# Reading an antibody interface with an anti-sigma factor antagonist

The target is a bacterial anti-sigma factor antagonist, or possibly one domain of it. The site considered here is a surface of helices and neighbouring loops, with both nonpolar and polar side chains.

Target sequence: MAVVGRLDAAQAPAAQTFLDRLSGPVVLDCTRLDYISSAGLGVLLKTQKRLMANAGRLRLRGVSRHVRDILVYSGFDQIIEIEAAP

The binder is an antibody Fv, starting from: VH: QVQLQQSGPRLVRPSQTLSLTCAISGDSIRSQLVFWSWIRQSPSRGLEWLGRTYAYYPGGDDYAVSVKSRITVNPDTSRNQFTLQLNSVTPEDTALYYCARILLVVLDEDEDFAYWGQGTLVTVSS VL: QSALTQPASVSGSPGQSITISCTGTSSNIGYHDEISWYQQHPDKAPKVLLYEVSKRASGVSSRFSGSKSGNTASLTISGLQAEDQADYHCSSGGIFTEIVFGGGTKLTVL

A model of the two together, with the target as the first chain:
Amino acid sequence: MAVVGRLDAAQAPAAQTFLDRLSGPVVLDCTRLDYISSAGLGVLLKTQKRLMANAGRLRLRGVSRHVRDILVYSGFDQIIEIEAAP
Amino acid sequence: QVQLQQSGPRLVRPSQTLSLTCAISGDSIRSQLVFWSWIRQSPSRGLEWLGRTYAYYPGGDDYAVSVKSRITVNPDTSRNQFTLQLNSVTPEDTALYYCARILLVVLDEDEDFAYWGQGTLVTVSS
Amino acid sequence: QSALTQPASVSGSPGQSITISCTGTSSNIGYHDEISWYQQHPDKAPKVLLYEVSKRASGVSSRFSGSKSGNTASLTISGLQAEDQADYHCSSGGIFTEIVFGGGTKLTVL
């Protein structure tokens, strides 16, 4: 599953609707994700909670330096697995 | 139910340090995704965010540029409270001071994005 | 001077709709979605109404709505009631930036 452009308040409802259809272990391809806001963090956290309740989990792949800095500063890396940079 | 109870002196002399305490009940100062914040309000400048502590993540503290050289916000995890320390005050620091609990992310519609303490009017005067 | 510009006052009659603007720049409003609105009655602490541009806080009436266009965020109050008479503040900011507030708007219900 790939996330493209901005995951902000404007895109969060559509992203949540799409992610709600997924089950089992999910890997999000973030290589084309330019920005994430608090609304976007909320989408990822809600998805992680739902997947873990059903023996799955969320992992983030290809996270850019800018987005990774946001995630680490917010403490998000303590909550959801972020794959190491290649 | 989260409660924030403020305490501290209401009169401080110029050049001294203003110190206020915010005691937390119904939540933990170490909670993930929660910023423990100080905001002040004056007639001349309105609302001003001063800074926050994020006790969950080392290095997550942040301060307003306008006061950065004079301010510290300190968590006290053993007492479940946090403090504002503002050094070298002048009469321009006279304001109504609020502590606030502000969520980084709202996960549940029933959570409050922000909850403010009752406010403490601090006068800086000789 | 406040980083975000609000009108100093607005007024309306019971049952009407009013809108309070909050204008900034592309960096603090235009491309930013960590925008909040607070209601403050006299001698009371501010109470959050909206966060993330348009999401209502817990227990907040659907009469309150928010939007953003360009560099301006807007708070709209429909079905104006006497208890809506208060000061209203917008704010911007969150994770990597300071929180900045508008100058506040006094709403009078006539």

Every structure and binding effect here is computed by prediction, and none is measured. Numbering runs sequentially along each chain, without a standard antibody scheme. Binder residues are labelled heavy or light, and each mutant is made from, and compared with, the running best.

## 1. Light p.Asp33Ile and light p.Phe96Leu

The mutant assessed here carries light p.Asp33Ile and light p.Phe96Leu, and its predicted binding is weaker than that of the start. CDR-L1 loses a charge and CDR-L3 an aromatic ring. Neither design is placed reliably on the target, so contacts offer no explanation. The pair is dropped.

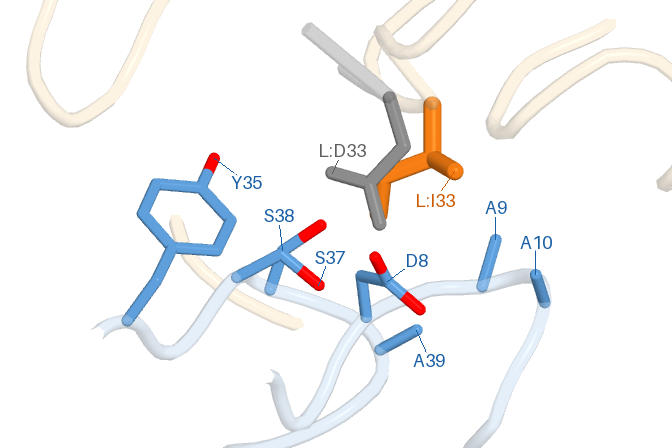
Light p.Asp33Ile, with the old side chain gray, the new one orange, and target residues including Asp8, Ala9 and Ser37 blue. The close-ups each come from a single predicted structure, whose polar contacts are dashed; the description keeps to bonds found in a majority of the models.

## 2. Light p.Asp33Asn

Light p.Asp33Asn is expected to weaken binding. The amide preserves aspartate's approximate shape without its charge, but the binding geometry is too uncertain to show why this matters. The start remains the running best.

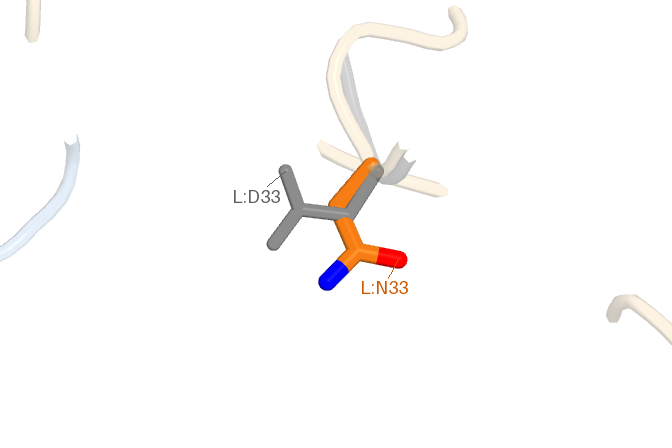
Light p.Asp33Asn, with the old binder superimposed on the new pose and no target residue near enough to draw.

## 3. Light p.Asp33Leu

The likely effect of light p.Asp33Leu is that modelled binding gets weaker. Leucine's side chain cannot form hydrogen bonds, though without a dependable pose no particular loss can be identified. The mutation is discarded.

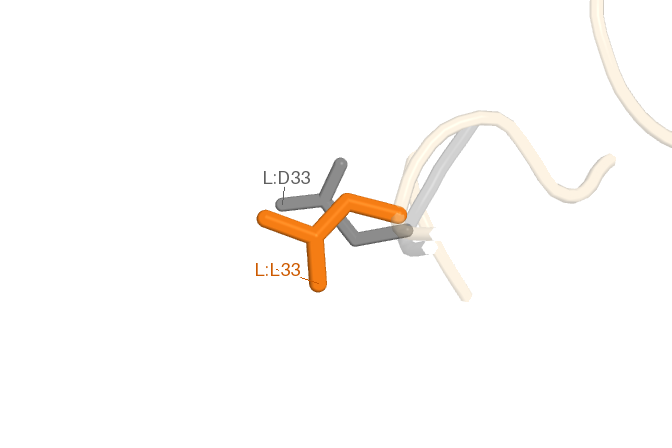
Light p.Asp33Leu, with the old binder overlaid on the new pose and no target residue within drawing range.

## 4. Light p.Phe96Leu

Predicted binding after light p.Phe96Leu: improved, tentatively. A credible pose emerges, with light Leu96 resting against target Ile70 and Tyr73. The smaller, branched side chain may fit this helical surface better than a ring. The result also points to light Ile33 as the liability in mutant 1. Light Leu96 is carried forward.

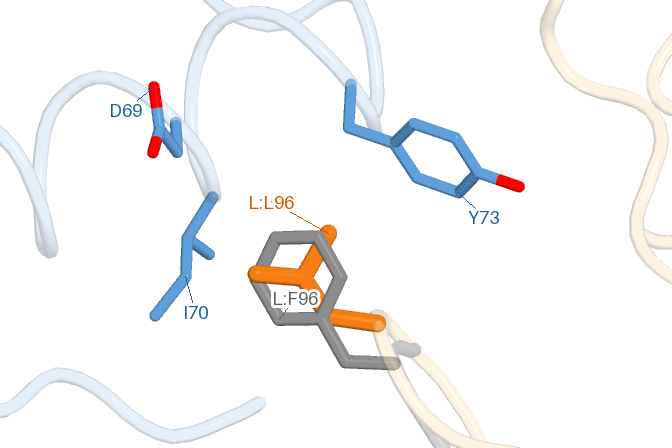
Light p.Phe96Leu beside target Asp69, Ile70 and Tyr73.

## 5. Light p.Leu96Trp

For the light p.Leu96Trp mutant, computed binding is weaker than that of the running best. The indole touches target Ile70 but no longer Tyr73, and light Tyr31 loses its hydrogen bond to target His66. New contacts, from heavy Leu107 to target Lys46 and light Asp33 to target Ser37, evidently do not compensate. Both aromatics trail leucine, which suggests limited room. Leucine stays.

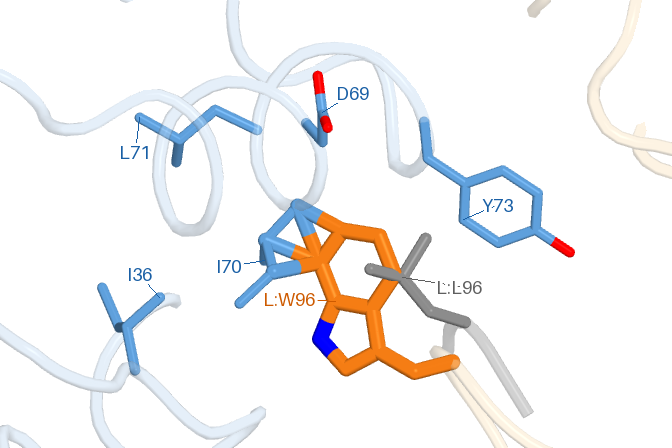
Light p.Leu96Trp near target Asp69, Ile70 and Tyr73.

## 6. Light p.Asp33Ser

Light p.Asp33Ser is expected to leave binding about as it is. Aspartate lies against target Asp8 and Ala9 and hydrogen-bonds to the Ala9 backbone, at the price of bringing negative charges together. Serine instead bonds to target Ser37 and, through its backbone, Tyr35, while light Glu52 gains contacts with target Ala9 and Ser37. The exchanges plausibly cancel, and aspartate is retained.

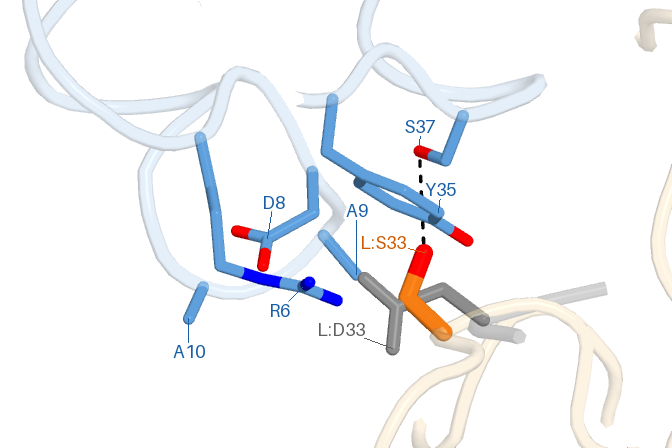
Light p.Asp33Ser among target Asp8, Ala9, Tyr35 and Ser37.

## 7. Light p.Tyr31His

The predicted effect of light p.Tyr31His is that binding gets weaker. Tyrosine leans on target Tyr35, hydrogen-bonds to target His66, and bonds through its backbone to target Arg6. With histidine, the pose becomes uncertain. The shorter, more polar side chain may cover target Tyr35 less well. Tyrosine stays.

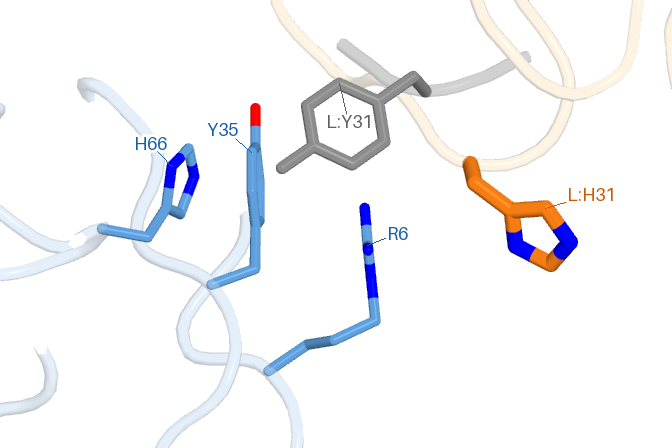
Light p.Tyr31His with target Arg6, Tyr35 and His66.

## 8. Light p.Glu52Leu

Modelled binding after light p.Glu52Leu: essentially unchanged. Either side chain at this CDR-L2 position touches target Ala39, so the charge appears dispensable. Elsewhere, light Asp33 gains a hydrogen bond to target Ser37, while the heavy Leu104 backbone loses its bond to target Ser38. The running best keeps glutamate.

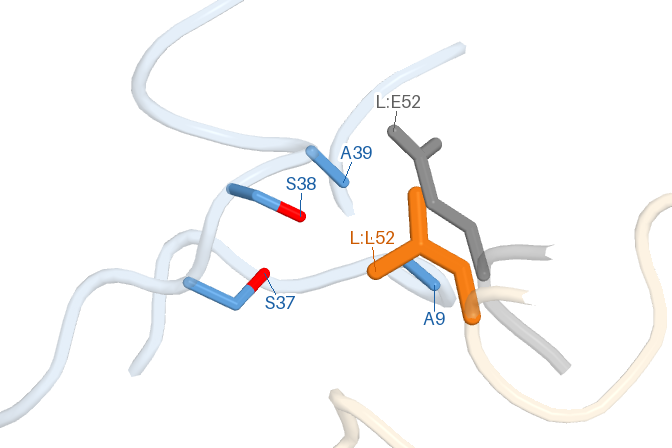
Light p.Glu52Leu near target Ser37, Ser38 and Ala39.

## 9. Heavy p.Tyr57Trp

Here the heavy p.Tyr57Trp mutant is assessed, and its predicted binding is weaker than that of the running best. The CDR-H2 tyrosine sits against target Val72, whereas the tryptophan mutant has no trustworthy placement. Its fused rings may be too bulky here, and it is set aside.

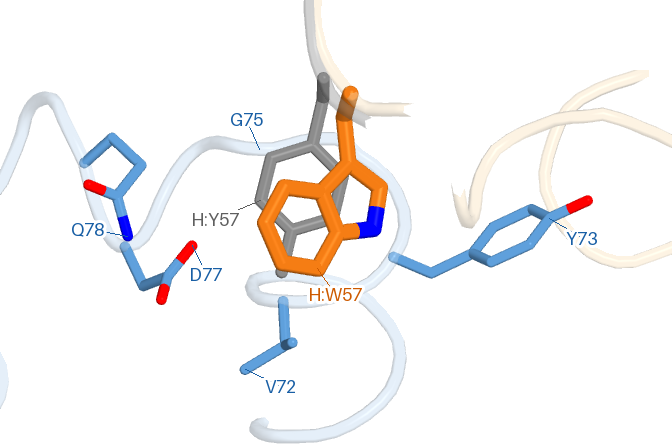
Heavy p.Tyr57Trp beside target Val72, Tyr73 and Gly75.

## 10. Heavy p.Tyr57His

Heavy p.Tyr57His is expected to improve binding. Histidine preserves the contact with target Val72 and adds a hydrogen bond to its backbone, suggesting that a compact polar ring suits this spot. Light His32, Ile95 and Leu96 gain contacts with target Tyr35, Ile70 and Asp69, respectively, although heavy Arg52 loses its bond to target Tyr73. This becomes the running best.

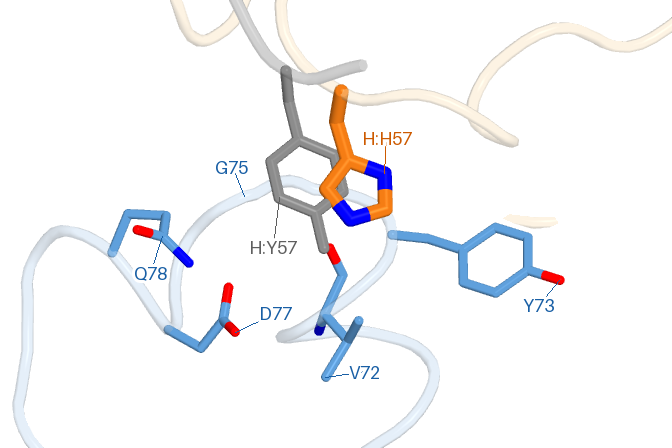
Heavy p.Tyr57His beside target Val72, Tyr73 and Gly75.

## 11. Heavy p.Leu104Gly

The likely effect of heavy p.Leu104Gly is that computed binding gets much weaker. This CDR-H3 leucine meets target Ser74, and its backbone hydrogen-bonds to target Ser38. With glycine, the complex is no longer modelled reliably. Removing the side chain probably sacrifices packing and loosens the loop. Leucine is kept.

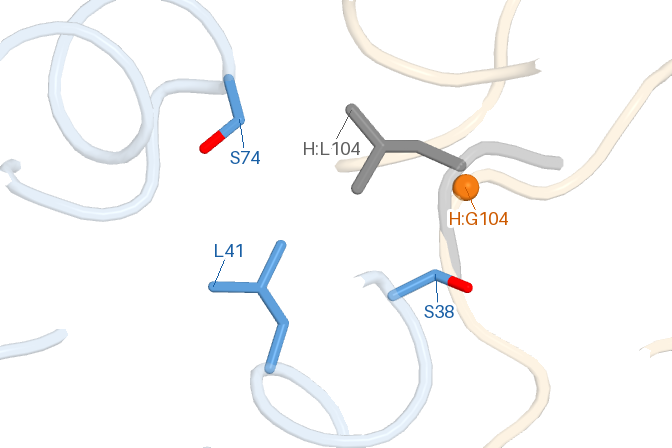
Heavy p.Leu104Gly with target Ser38, Leu41 and Ser74.

## 12. Light p.Asp33Thr

Predicted binding after light p.Asp33Thr: greatly reduced. Aspartate's contacts with target Asp8 and Ala9 give way to an uncertain pose. Since serine is tolerated in mutant 6, threonine's extra methyl group may crowd the site or distort CDR-L1, but no contacts confirm this. Aspartate stays.

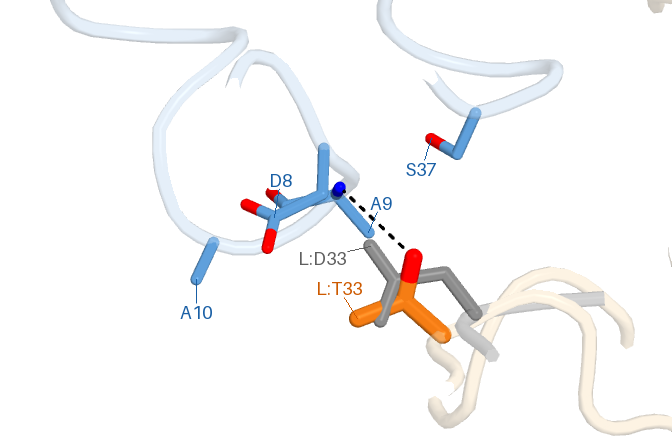
Light p.Asp33Thr near target Asp8, Ala9, Ala10 and Ser37.

## 13. Heavy p.Gln32Trp and light p.Tyr31Leu

This mutant combines heavy p.Gln32Trp with light p.Tyr31Leu, and its modelled binding is stronger than that of the running best. In CDR-H1, glutamine reaches only target Ile79. Tryptophan spreads across target Leu45, Gly75, Phe76 and Ile79 and hydrogen-bonds to the Ser74 backbone. Heavy Phe35, Arg52 and Gly60 also gain contacts with target Tyr73.

Light Leu31 keeps the backbone bond to target Arg6 but gives up packing against target Tyr35, which also loses its bond to light His32. Both mutations are carried forward, though this comparison cannot separate their effects.

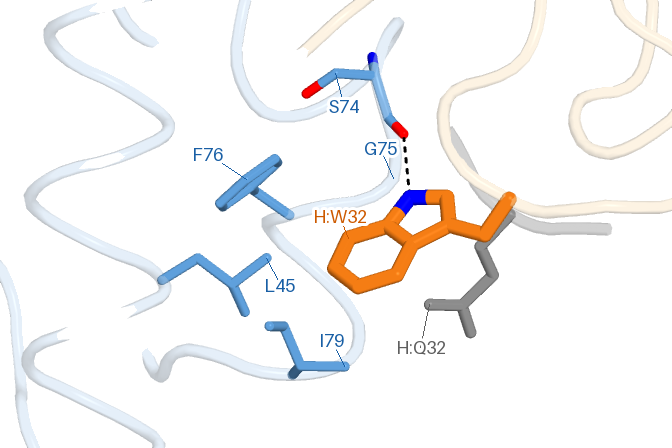
Heavy p.Gln32Trp among target Leu45, Ser74, Gly75, Phe76 and Ile79.

## 14. Light p.Leu31Tyr

Light p.Leu31Tyr is expected to improve binding. The restored ring again lies against target Tyr35, light His32 regains its hydrogen bond there, and the backbone bond to target Arg6 persists. Aromatic packing plausibly explains the gain. This new running best differs from mutant 10 only by heavy Trp32, which isolates that tryptophan as favorable.

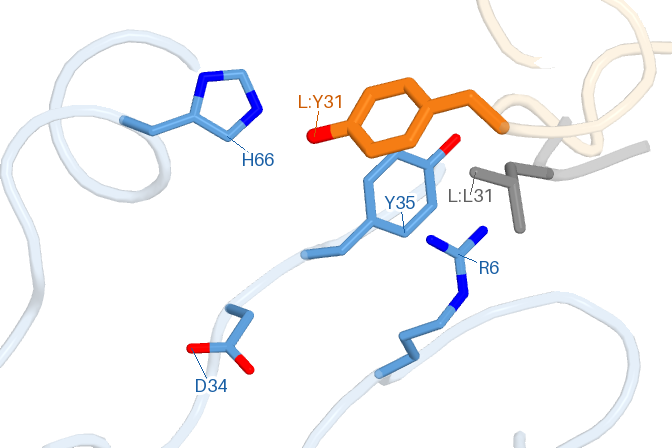
Light p.Leu31Tyr with target Arg6, Tyr35 and His66.

## 15. Heavy p.Trp32Gly

The predicted effect of heavy p.Trp32Gly is that binding gets far weaker. Glycine makes no consistent target contact, giving up both the hydrophobic patch and the bond to the target Ser74 backbone. Heavy Tyr54 also loses its packing against target Tyr73. A bond from light Tyr31 to target His66 seems poor compensation, and tryptophan is retained.

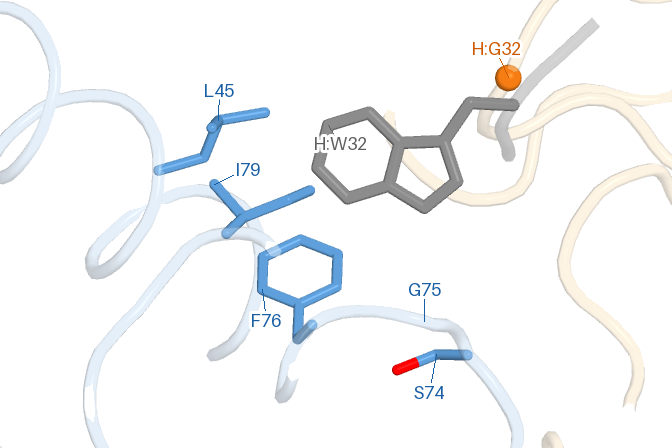
Heavy p.Trp32Gly facing target Leu45, Ser74, Phe76 and Ile79.

## 16. Heavy p.Trp32Ile

Computed binding after heavy p.Trp32Ile: reduced, tentatively. Isoleucine touches target Gly75 and Ile79 but misses Leu45, Phe76 and the Ser74 backbone bond. Heavy Leu33 and Tyr56 gain contacts with target Ser74 and Gly75, respectively, while heavy Phe35 and Arg52 lose theirs with target Tyr73, and heavy Tyr54 its bond to target Ser74. Hydrophobicity alone apparently cannot replace the broad indole, which stays.

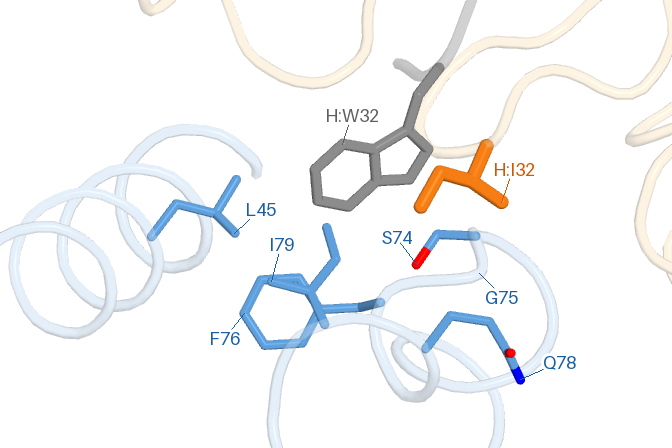
Heavy p.Trp32Ile facing target Leu45, Gly75, Phe76 and Ile79.

## 17. Heavy p.Leu107Gln and light p.Asp33Leu

With heavy p.Leu107Gln and light p.Asp33Leu together, predicted binding is far weaker than that of the running best. In CDR-H3, heavy Leu107 lies along target Gly42, Leu45 and Lys46, of which glutamine keeps only Leu45 while bonding to target Lys49. Light Leu33 touches target Asp8, Ala9 and Ala10 but forfeits aspartate's hydrogen bonds to Ala9 and Ser37. Contacts elsewhere with target Tyr35, Ile70 and Gly75 also lapse. Either mutation or both could be responsible, and neither is kept.

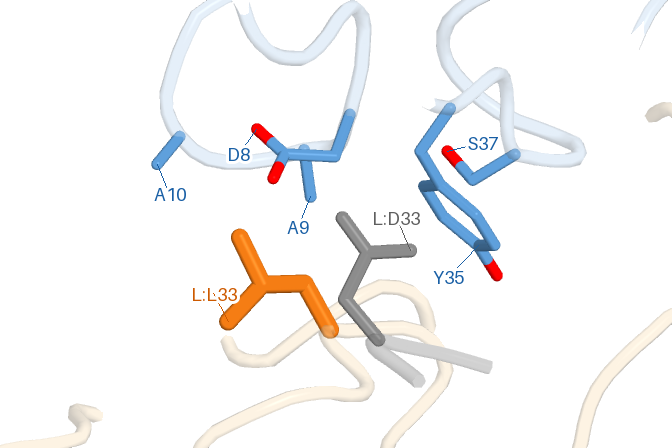
Light p.Asp33Leu near target Asp8, Ala9, Ala10 and Ser37.

## The resulting design

Mutant 14 is the best overall, with a confidently modelled interface and far stronger predicted binding than the start. It carries heavy p.Gln32Trp, heavy p.Tyr57His and light p.Phe96Leu.

Final sequence: VH: QVQLQQSGPRLVRPSQTLSLTCAISGDSIRSWLVFWSWIRQSPSRGLEWLGRTYAYHPGGDDYAVSVKSRITVNPDTSRNQFTLQLNSVTPEDTALYYCARILLVVLDEDEDFAYWGQGTLVTVSS VL: QSALTQPASVSGSPGQSITISCTGTSSNIGYHDEISWYQQHPDKAPKVLLYEVSKRASGVSSRFSGSKSGNTASLTISGLQAEDQADYHCSSGGILTEIVFGGGTKLTVL

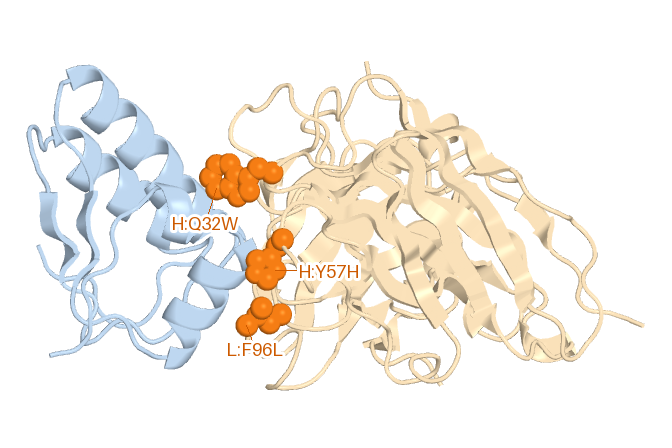
The whole final complex, target pale blue and binder pale orange, with side chains that differ from the start as orange spheres.

## What this target wants from a binder

On the target's helices, the predictions favor side chains matched to the available space. Heavy 32 does best with tryptophan, which spans target Leu45, Phe76 and Ile79 while bonding to backbone. Light 96 prefers leucine against target Ile70 and Tyr73. Heavy 57 prefers compact histidine, which in the final model rests on target Tyr73. The leucines at heavy 104 and 107 appear worth keeping, although the latter is changed only in a double mutant.

On the target's loops, the predictions favor tyrosine at light 31, against target Tyr35, and aspartate or serine at light 33, hydrogen-bonding near target Ala9 and Ser37. Light 52 accepts glutamate or leucine.

They disfavor glycine at heavy 32 or 104, tryptophan at heavy 57, large aromatics at light 96, and nonpolar residues at light 33, where even asparagine and threonine fare poorly.